# Minibinder edits against a bacterial cold-shock domain protein

Target, a bacterial CSD domain-containing protein: MEGRVRLFNEKQGYGFIEPDDPDLPKDVYVHFSAIIGGGFKSLKAGQKVKFVIIQGAKGPQAANVEIIEDSTYGK

Starting minibinder, 86 residues: SIMDYYFQFFDMSNPEDVLTYLNLMFDEAREGRLTSEEIARSLRRVLRYSSVRRLKREFRRAKRELGDENEMLIRIFERVVREAEQ

Here is the predicted structure of the unmutated complex.
Amino acid sequence: MEGRVRLFNEKQGYGFIEPDDPDLPKDVYVHFSAIIGGGFKSLKAGQKVKFVIIQGAKGPQAANVEIIEDSTYGK
Amino acid sequence: SIMDYYFQFFDMSNPEDVLTYLNLMFDEAREGRLTSEEIARSLRRVLRYSSVRRLKREFRRAKRELGDENEMLIRIFERVVREAEQ
């Protein structure tokens, strides 16, 4: 599924992804360890990402997160 | 509540986490997804792990960053702070 990074705290290594599909949770927690595809385990607000949602003990979480567009917010 | 979901991922002794949590609260309140009671309860929860001074500072930062004001959220915030300063 696809979505956009709403925010990401690089110091703490976590953030939230807003899925494109309005029927999915508004925000999905992402930990930096869920990012695949390189040594850069960081995200920026506005990046378009591909991911899956898993159900953890604390609720939905993102897994297998890949950056598919860099942070440009269409600007 | 969505604020309960968010809370579990933050360290409220960290000012930047308090700020981020408050920004999320502003967004939810602007969209009409929070009751007055949910806002008050969430703010009191923050105060268990942070000082009133830090909460006031980060709240002002959150207001500035969003550029929006939510009168209900502001009034509830002031009430919770006043209670905590007793």

The site was a face of the target's strands bearing the aromatic residues Y14, F16 and Y29, bordered by target R6 and by loops carrying target K26, D27 and K58 to P60. The binder met it with Y5, Y6, Q8 and F9 from helix 1 and F10 from the following loop. From helix 2, binder D17 hydrogen-bonded to target Y14, binder D27 formed a salt bridge with target R6, and binder E28 and E31 paired with target K26.

All structures and binding outcomes here were computed, and none was checked by experiment. Below, residues belong to the binder unless marked as the target's.

## Y6→K/D17→W

Given Y6→K/D17→W, the model expected greatly diminished binding relative to the start. Y6 had rested against target F16 and D27 and hydrogen-bonded to target R6 and D27, while D17 had bonded to target Y14. The mutant could not be placed reliably. Losing either the tyrosine ring or the small acid could have been responsible.

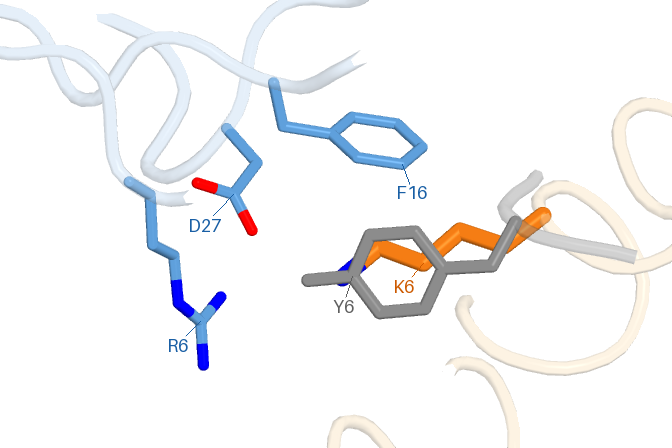
Y6→K laid onto the earlier design's pose, with the old side chain in gray, the new one in orange and target R6, F16 and D27 in blue. The close-ups each come from a single predicted structure, whose polar contacts are dashed; the discussion ignores those that don't recur across predictions.

## Y5→T/E38→D

Predicted binding after Y5→T/E38→D was worse than that of the starting design. Y5 had lain against target G59 and P60 and hydrogen-bonded to the backbone of target Y29 and P60, whereas E38, in helix 3, had no lasting contact. No dependable pose emerged, but threonine's shorter reach seemed the likelier cause.

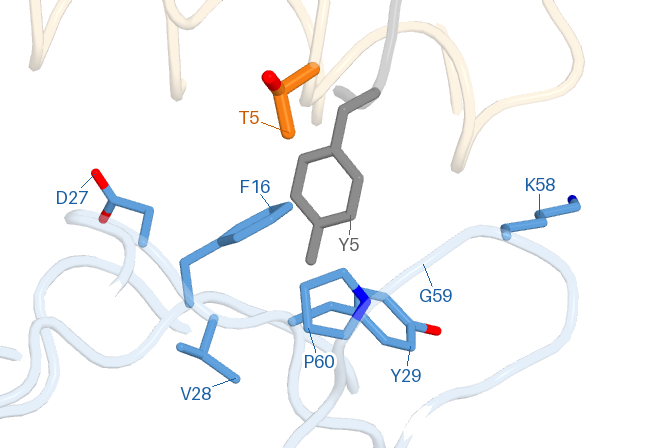
Y5→T beside target Y29, G59 and P60.

## F10→M/N23→S

Predicted affinity following F10→M/N23→S turned out higher. M10 covered target Y14 and F16 as phenylalanine had, and position 23 in helix 2 made no consistent contact before or after. Elsewhere, N14 gained a hydrogen bond to target Q12, D17 settled against target Y14, and L24 met target L7. Flexible methionine may have let helix 2 sit closer, though neither edit was tested alone. This mutant became the best design so far.

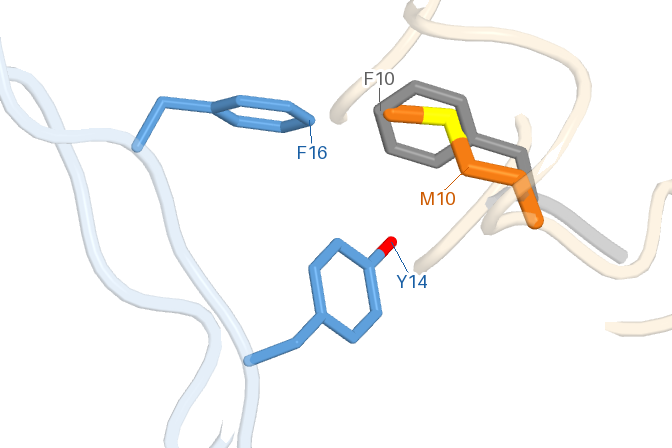
F10→M beside target Y14 and F16.

## Q8→L/F9→Y

The computed effect of Q8→L/F9→Y on binding was unfavorable, and the pair was dropped. L8 kept its backbone hydrogen bond to target K58 but lost glutamine's packing and side-chain bond there. Y9 still touched target Y29 and K58 but no longer target F16. The added hydroxyl may have displaced the ring, although the two losses could not be separated.

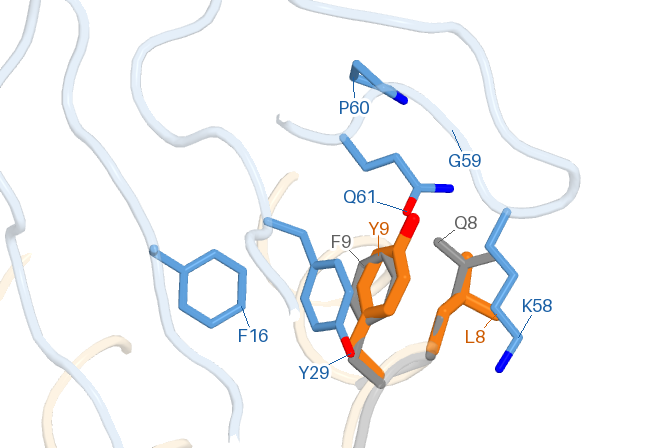
Q8→L/F9→Y with target F16, Y29 and K58.

## F9→Q/L24→W

Given F9→Q/L24→W, binding was expected to fall sharply, and neither edit was kept. F9 had sat among target F16, Y29 and K58, and L24, in helix 2, against target R6, L7 and F16. The mutant's placement was uncertain. Plausibly, polar glutamine suited the aromatic patch poorly, tryptophan overfilled the leucine's space, or both.

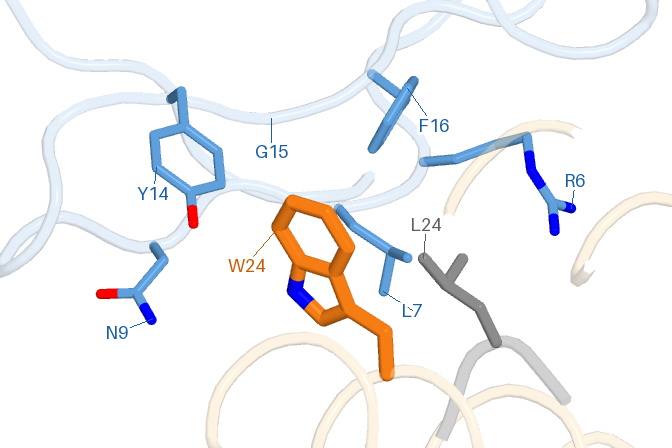
L24→W near target R6, L7 and F16.

## Y6→H/F9→Y

Modelled binding after Y6→H/F9→Y was worse than that of the best design so far. The smaller H6 retained contact with target F16 and a hydrogen bond to target D27, but lost the bond to target R6 and the packing against target D27, which Y5 picked up. Y9 kept all of phenylalanine's partners this time. Both mutants containing Y9 had fared worse, so either edit might have contributed.

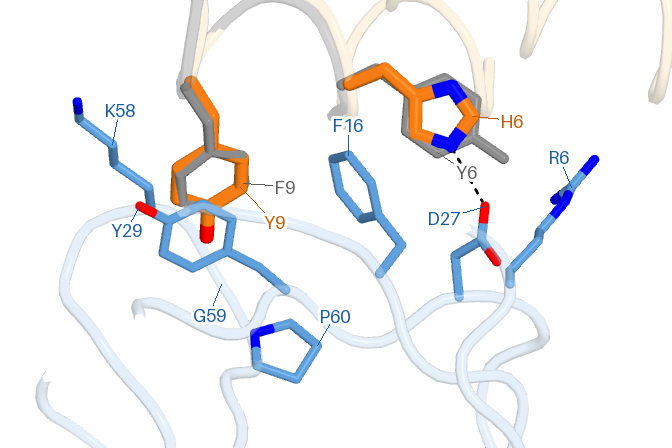
Y6→H/F9→Y with target R6, F16, D27 and Y29.

## L24→I/R33→K

Computed affinity following L24→I/R33→K came out lower, so both edits were set aside. I24 still met target L7 and F16 but not target R6. In the loop after helix 2, K33 lost arginine's packing against target K26 while staying near its positive charge. A salt bridge gained between E31 and target K26 apparently did not make up for the poorer fit.

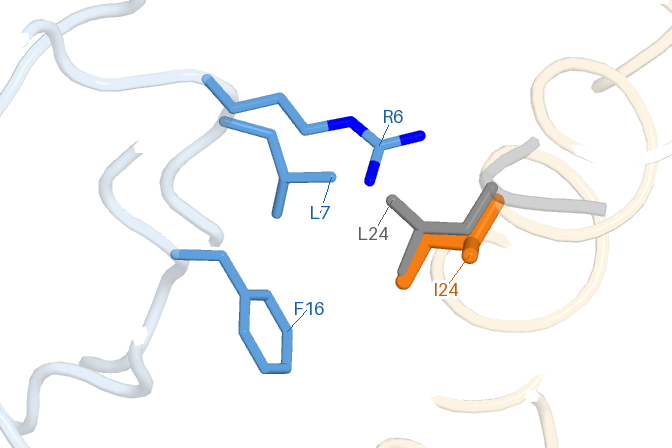
L24→I beside target R6, L7 and F16.

## F9→E/R33→W

The predicted effect of F9→E/R33→W on binding was strongly unfavorable, and the mutant, which had no trustworthy pose, was discarded. Replacing R33 removed a positive charge near target R6 and K26, which in principle could relieve repulsion. The likelier problem was glutamate where F9 had met target F16, Y29 and K58, since burying a carboxylate against aromatic rings is costly.

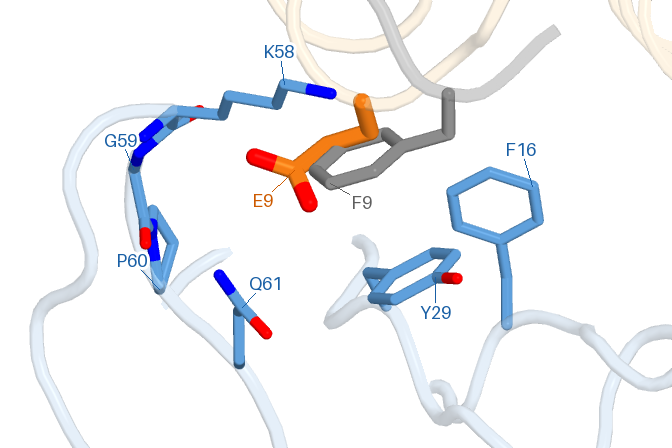
F9→E laid onto the earlier design's pose, with target F16, Y29 and K58.

## D27→L/E28→P

Given D27→L/E28→P, the model expected improved binding, and both edits were carried forward. In helix 2, L27 traded a salt bridge with target R6 for packing against it. P28 made no lasting contact, giving up salt bridges with target R6 and K26 but also removing an acid from beside target D27.

E16 gained a backbone hydrogen bond to target N9 and contact with target Q12, to which D17 now bonded. Lost were the bonds from Y6 to target R6 and from N14 to target Q12, and the contact of T20 with target L7. Leucine may have suited the arginine's hydrocarbon stem, or proline may have reshaped the helix.

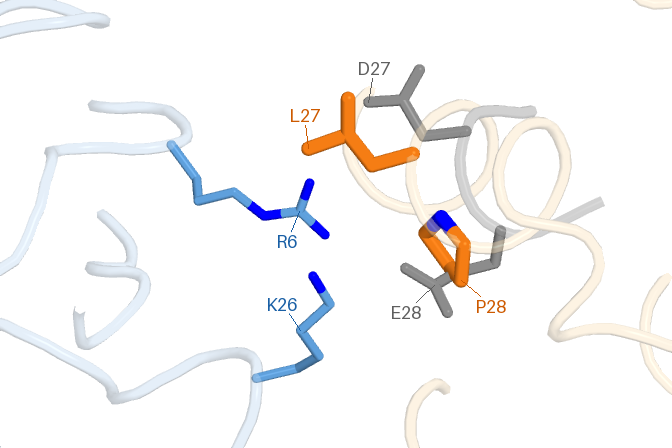
D27→L/E28→P near target R6 and K26.

## P28→E/E31→D

Predicted binding after P28→E/E31→D was better than that of the best design so far, which this mutant replaced. The restored E28 formed a salt bridge with target R6, though it again lay near target D27. D31 kept glutamate's bridge to target R6 with a shorter side chain. The gain could have come from removing a helix-straining proline, from the added charge pairing or from the shorter acid.

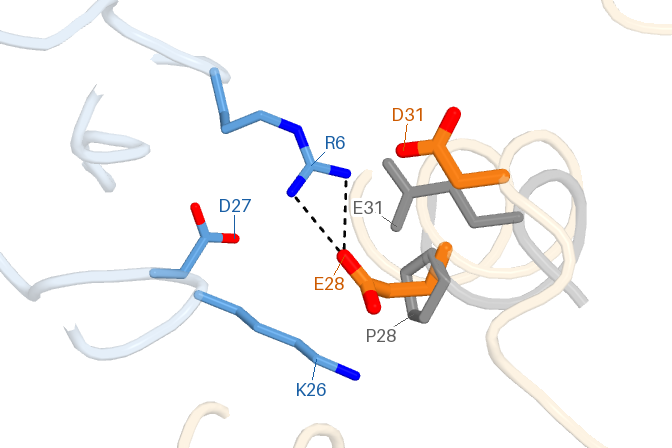
P28→E/E31→D with target R6, K26 and D27.

## L24→K/D31→A

Modelled affinity following L24→K/D31→A turned out far lower, and the pair was dropped. K24 stayed on target F16 and found a salt bridge with target D27, but left target L7. A31 could not pair with target R6. F9 also lost target F16, and E16 lost its backbone bond to target N9 and its salt bridge with target K11. A charge on the hydrophobic patch, the missing acid, or both seemed to unsettle the wider interface.

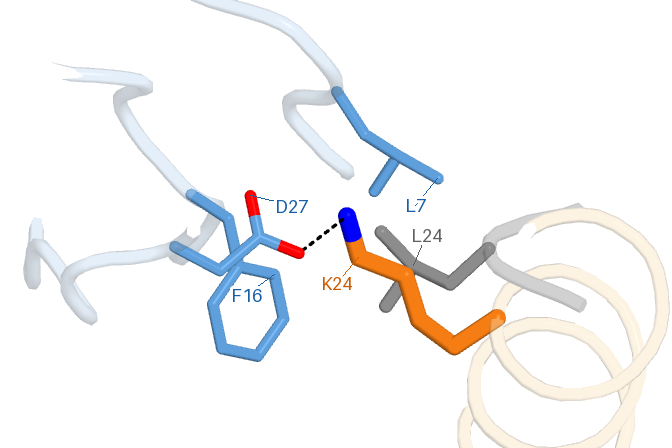
L24→K beside target L7, F16 and D27.

## D17→M/E28→Q

For D17→M/E28→Q, the computed effect on binding was highly unfavorable, so neither edit was kept. M17 still leaned on target Y14 but lacked aspartate's hydrogen bonds to target Q12 and Y14. Neutral Q28 only grazed target R6 and D27. E16 also lost a hydrogen bond to target N9, and R30 came near the like-charged target R6. Packing alone was probably a poor substitute for the polar bonds at position 17.

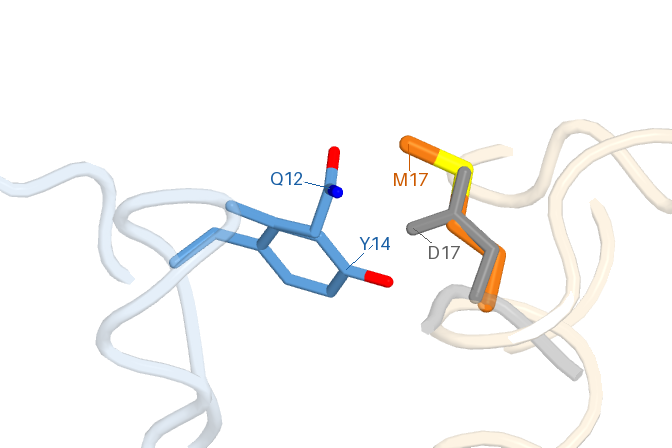
D17→M beside target Q12 and Y14.

## I2→K/S23→Y

Given I2→K/S23→Y, the model expected much weaker binding, and the mutant was set aside. In helix 1, I2 had only brushed target D27, and K2 was similarly marginal against target K26 and D27. Y23 packed against target L7, which serine had hardly reached, while E16 lost a hydrogen bond to target N9. These small changes did not explain so large a drop.

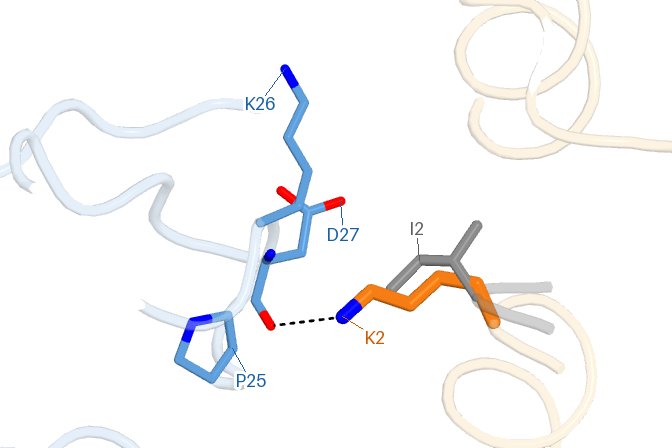
I2→K near target P25, K26 and D27.

## Y5→L/F9→Q

Computed binding after Y5→L/F9→Q was far worse than that of the best design so far. L5 kept neither tyrosine's packing against target F16 and P60 nor its bonds to the target backbone. Q9 remained on target F16 and Y29 and bonded to the backbone of target K58, but Q8 lost its hold on that residue. Despite a new salt bridge from R33 to target E18, removing both rings appeared to loosen helix 1.

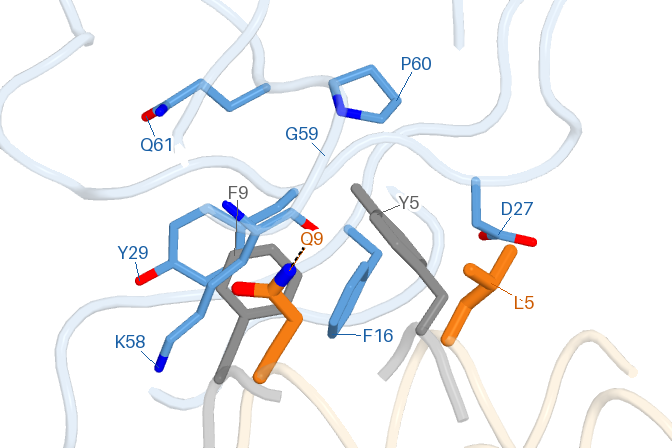
Y5→L/F9→Q with target F16, Y29, K58 and P60.

## Q8→N/E16→M

Predicted affinity following Q8→N/E16→M came out much lower, and the edits were not carried forward. N8, a methylene shorter than glutamine, scarcely reached target K58. In helix 2, M16 kept contact with target Q12 but lost the hydrogen bonds to target N9 and the packing and salt bridge with target K11. Polar contacts vanished at separate edges of the site, and either loss could have mattered.

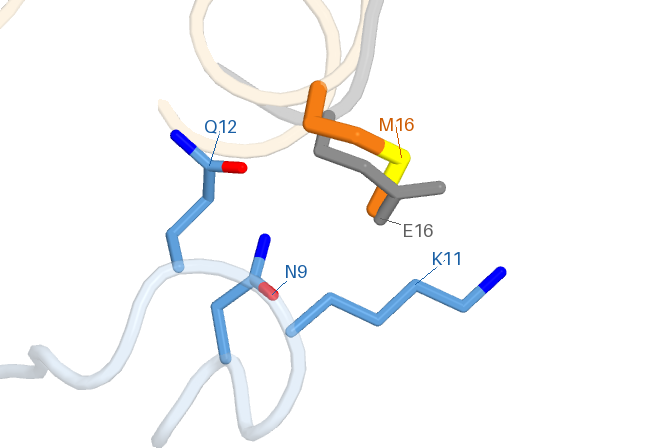
E16→M beside target N9, K11 and Q12.

## Q8→L/E28→A

The modelled effect of Q8→L/E28→A on binding was roughly null, and the best design so far stayed in place. L8 lost the side-chain hydrogen bond to target K58 but kept the backbone bond and packing. A28 gave up the salt bridge with target R6 along with the repulsion from target D27, against which I2 now packed.

Unless the edits offset each other, neither the Q8 amide nor the E28 charge was essential. That pointed tentatively to F9→Y and D17→M as the costly halves of Q8→L/F9→Y and D17→M/E28→Q.

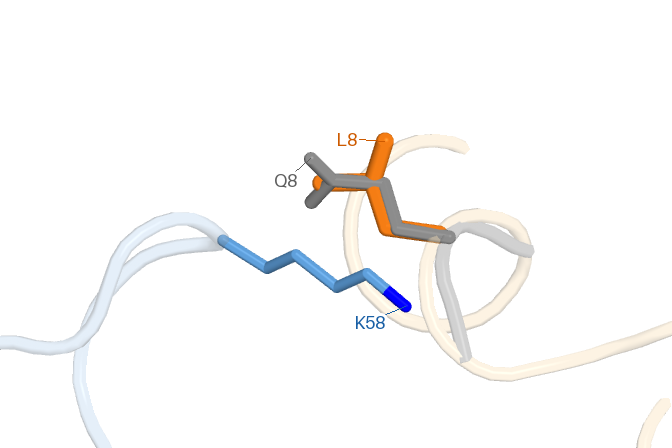
Q8→L beside target K58.

## F9→D/E28→H

Given F9→D/E28→H, expected binding was severely diminished, and the mutant was discarded without a reliable pose. Position 28 had just tolerated losing its salt bridge with target R6, so suspicion fell on D9. A short, charged side chain was unlikely to replace a phenyl ring among target F16, Y29 and K58.

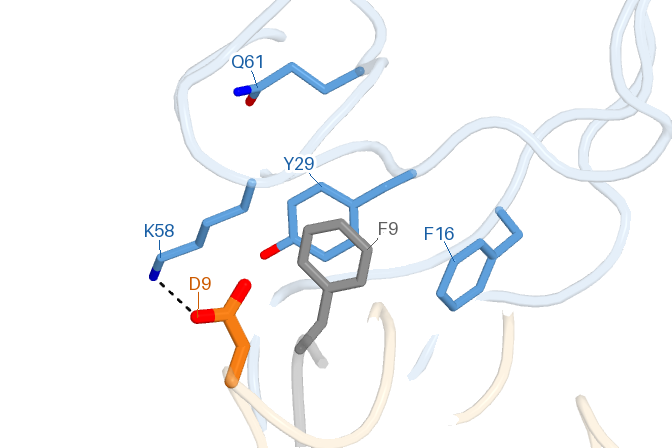
F9→D with target F16, Y29 and K58.

## L24→I/L27→W

Predicted binding after L24→I/L27→W was far worse than that of the best design so far. The local partners held: target L7 and F16 for I24, and target R6 and L7 for W27. However, E16 lost its hydrogen bonds to target N9 and its contact with target Q12. New contacts linked D17 to target N9, T20 to target L7 and E28 to target K26. Altered branching or extra bulk may have shifted helix 2.

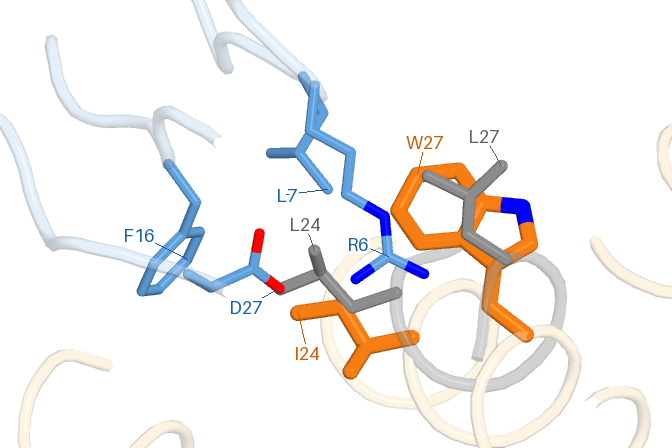
L24→I/L27→W with target R6, L7, F16 and D27.

## T20→H/L24→V

Computed affinity following T20→H/L24→V turned out far lower, and neither edit was kept. T20, in helix 2, had hydrogen-bonded to target N9 and touched target Y14, while L24 had covered target L7 and F16. No convincing pose was found. Histidine may have crowded its position, or valine may have fallen short of the hydrophobic patch.

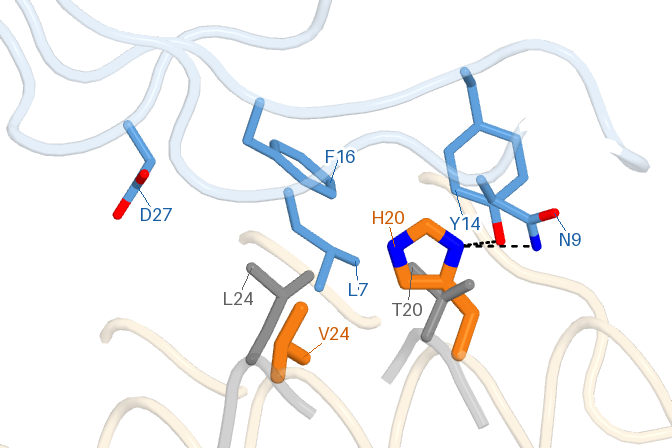
T20→H/L24→V near target L7, N9, Y14 and F16.

## The final design and what the target wants

The best design overall came from the P28→E/E31→D mutant. It differed from the start by F10→M/N23→S/D27→L/E31→D and was predicted to bind far better, with a confidently modelled interface.

Final sequence: SIMDYYFQFMDMSNPEDVLTYLSLMFLEARDGRLTSEEIARSLRRVLRYSSVRRLKREFRRAKRELGDENEMLIRIFERVVREAEQ

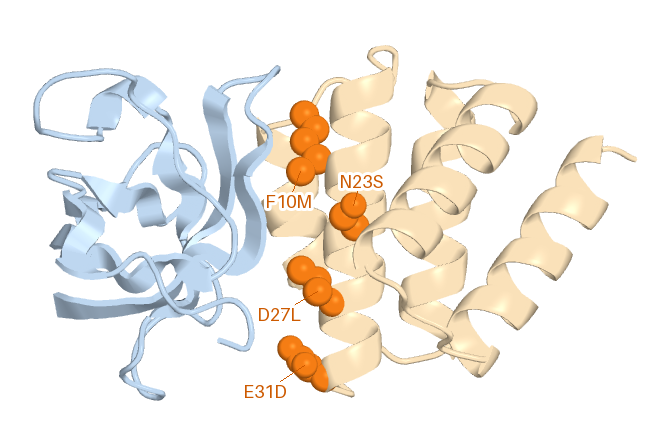
The whole final complex, with the target in pale blue, the binder in pale orange and side chains that differ from the start as orange spheres.

The predictions favored a hydrophobic cover over target F16 and its neighbors: tyrosines at binder positions 5 and 6, which both packed and hydrogen-bonded, phenylalanine at 9, methionine at 10, and leucines at 24 and 27 by target L7. Around it they favored the polar E16, D17 and T20 facing target N9, K11, Q12 and Y14, and aspartate at 31 paired with target R6. Position 8 accepted glutamine or leucine where packing against target K58 held, and the charge at 28 appeared dispensable.

The predictions disfavored mutants with smaller side chains at 5 or 6, polar or charged ones at 9, methionine for the acids at 16 or 17, or bulky rings at 20, 23 or 27. Every replacement tried at L24, even isoleucine, was also part of a poorer mutant. Because edits came in pairs, each of these single-position preferences remained an inference.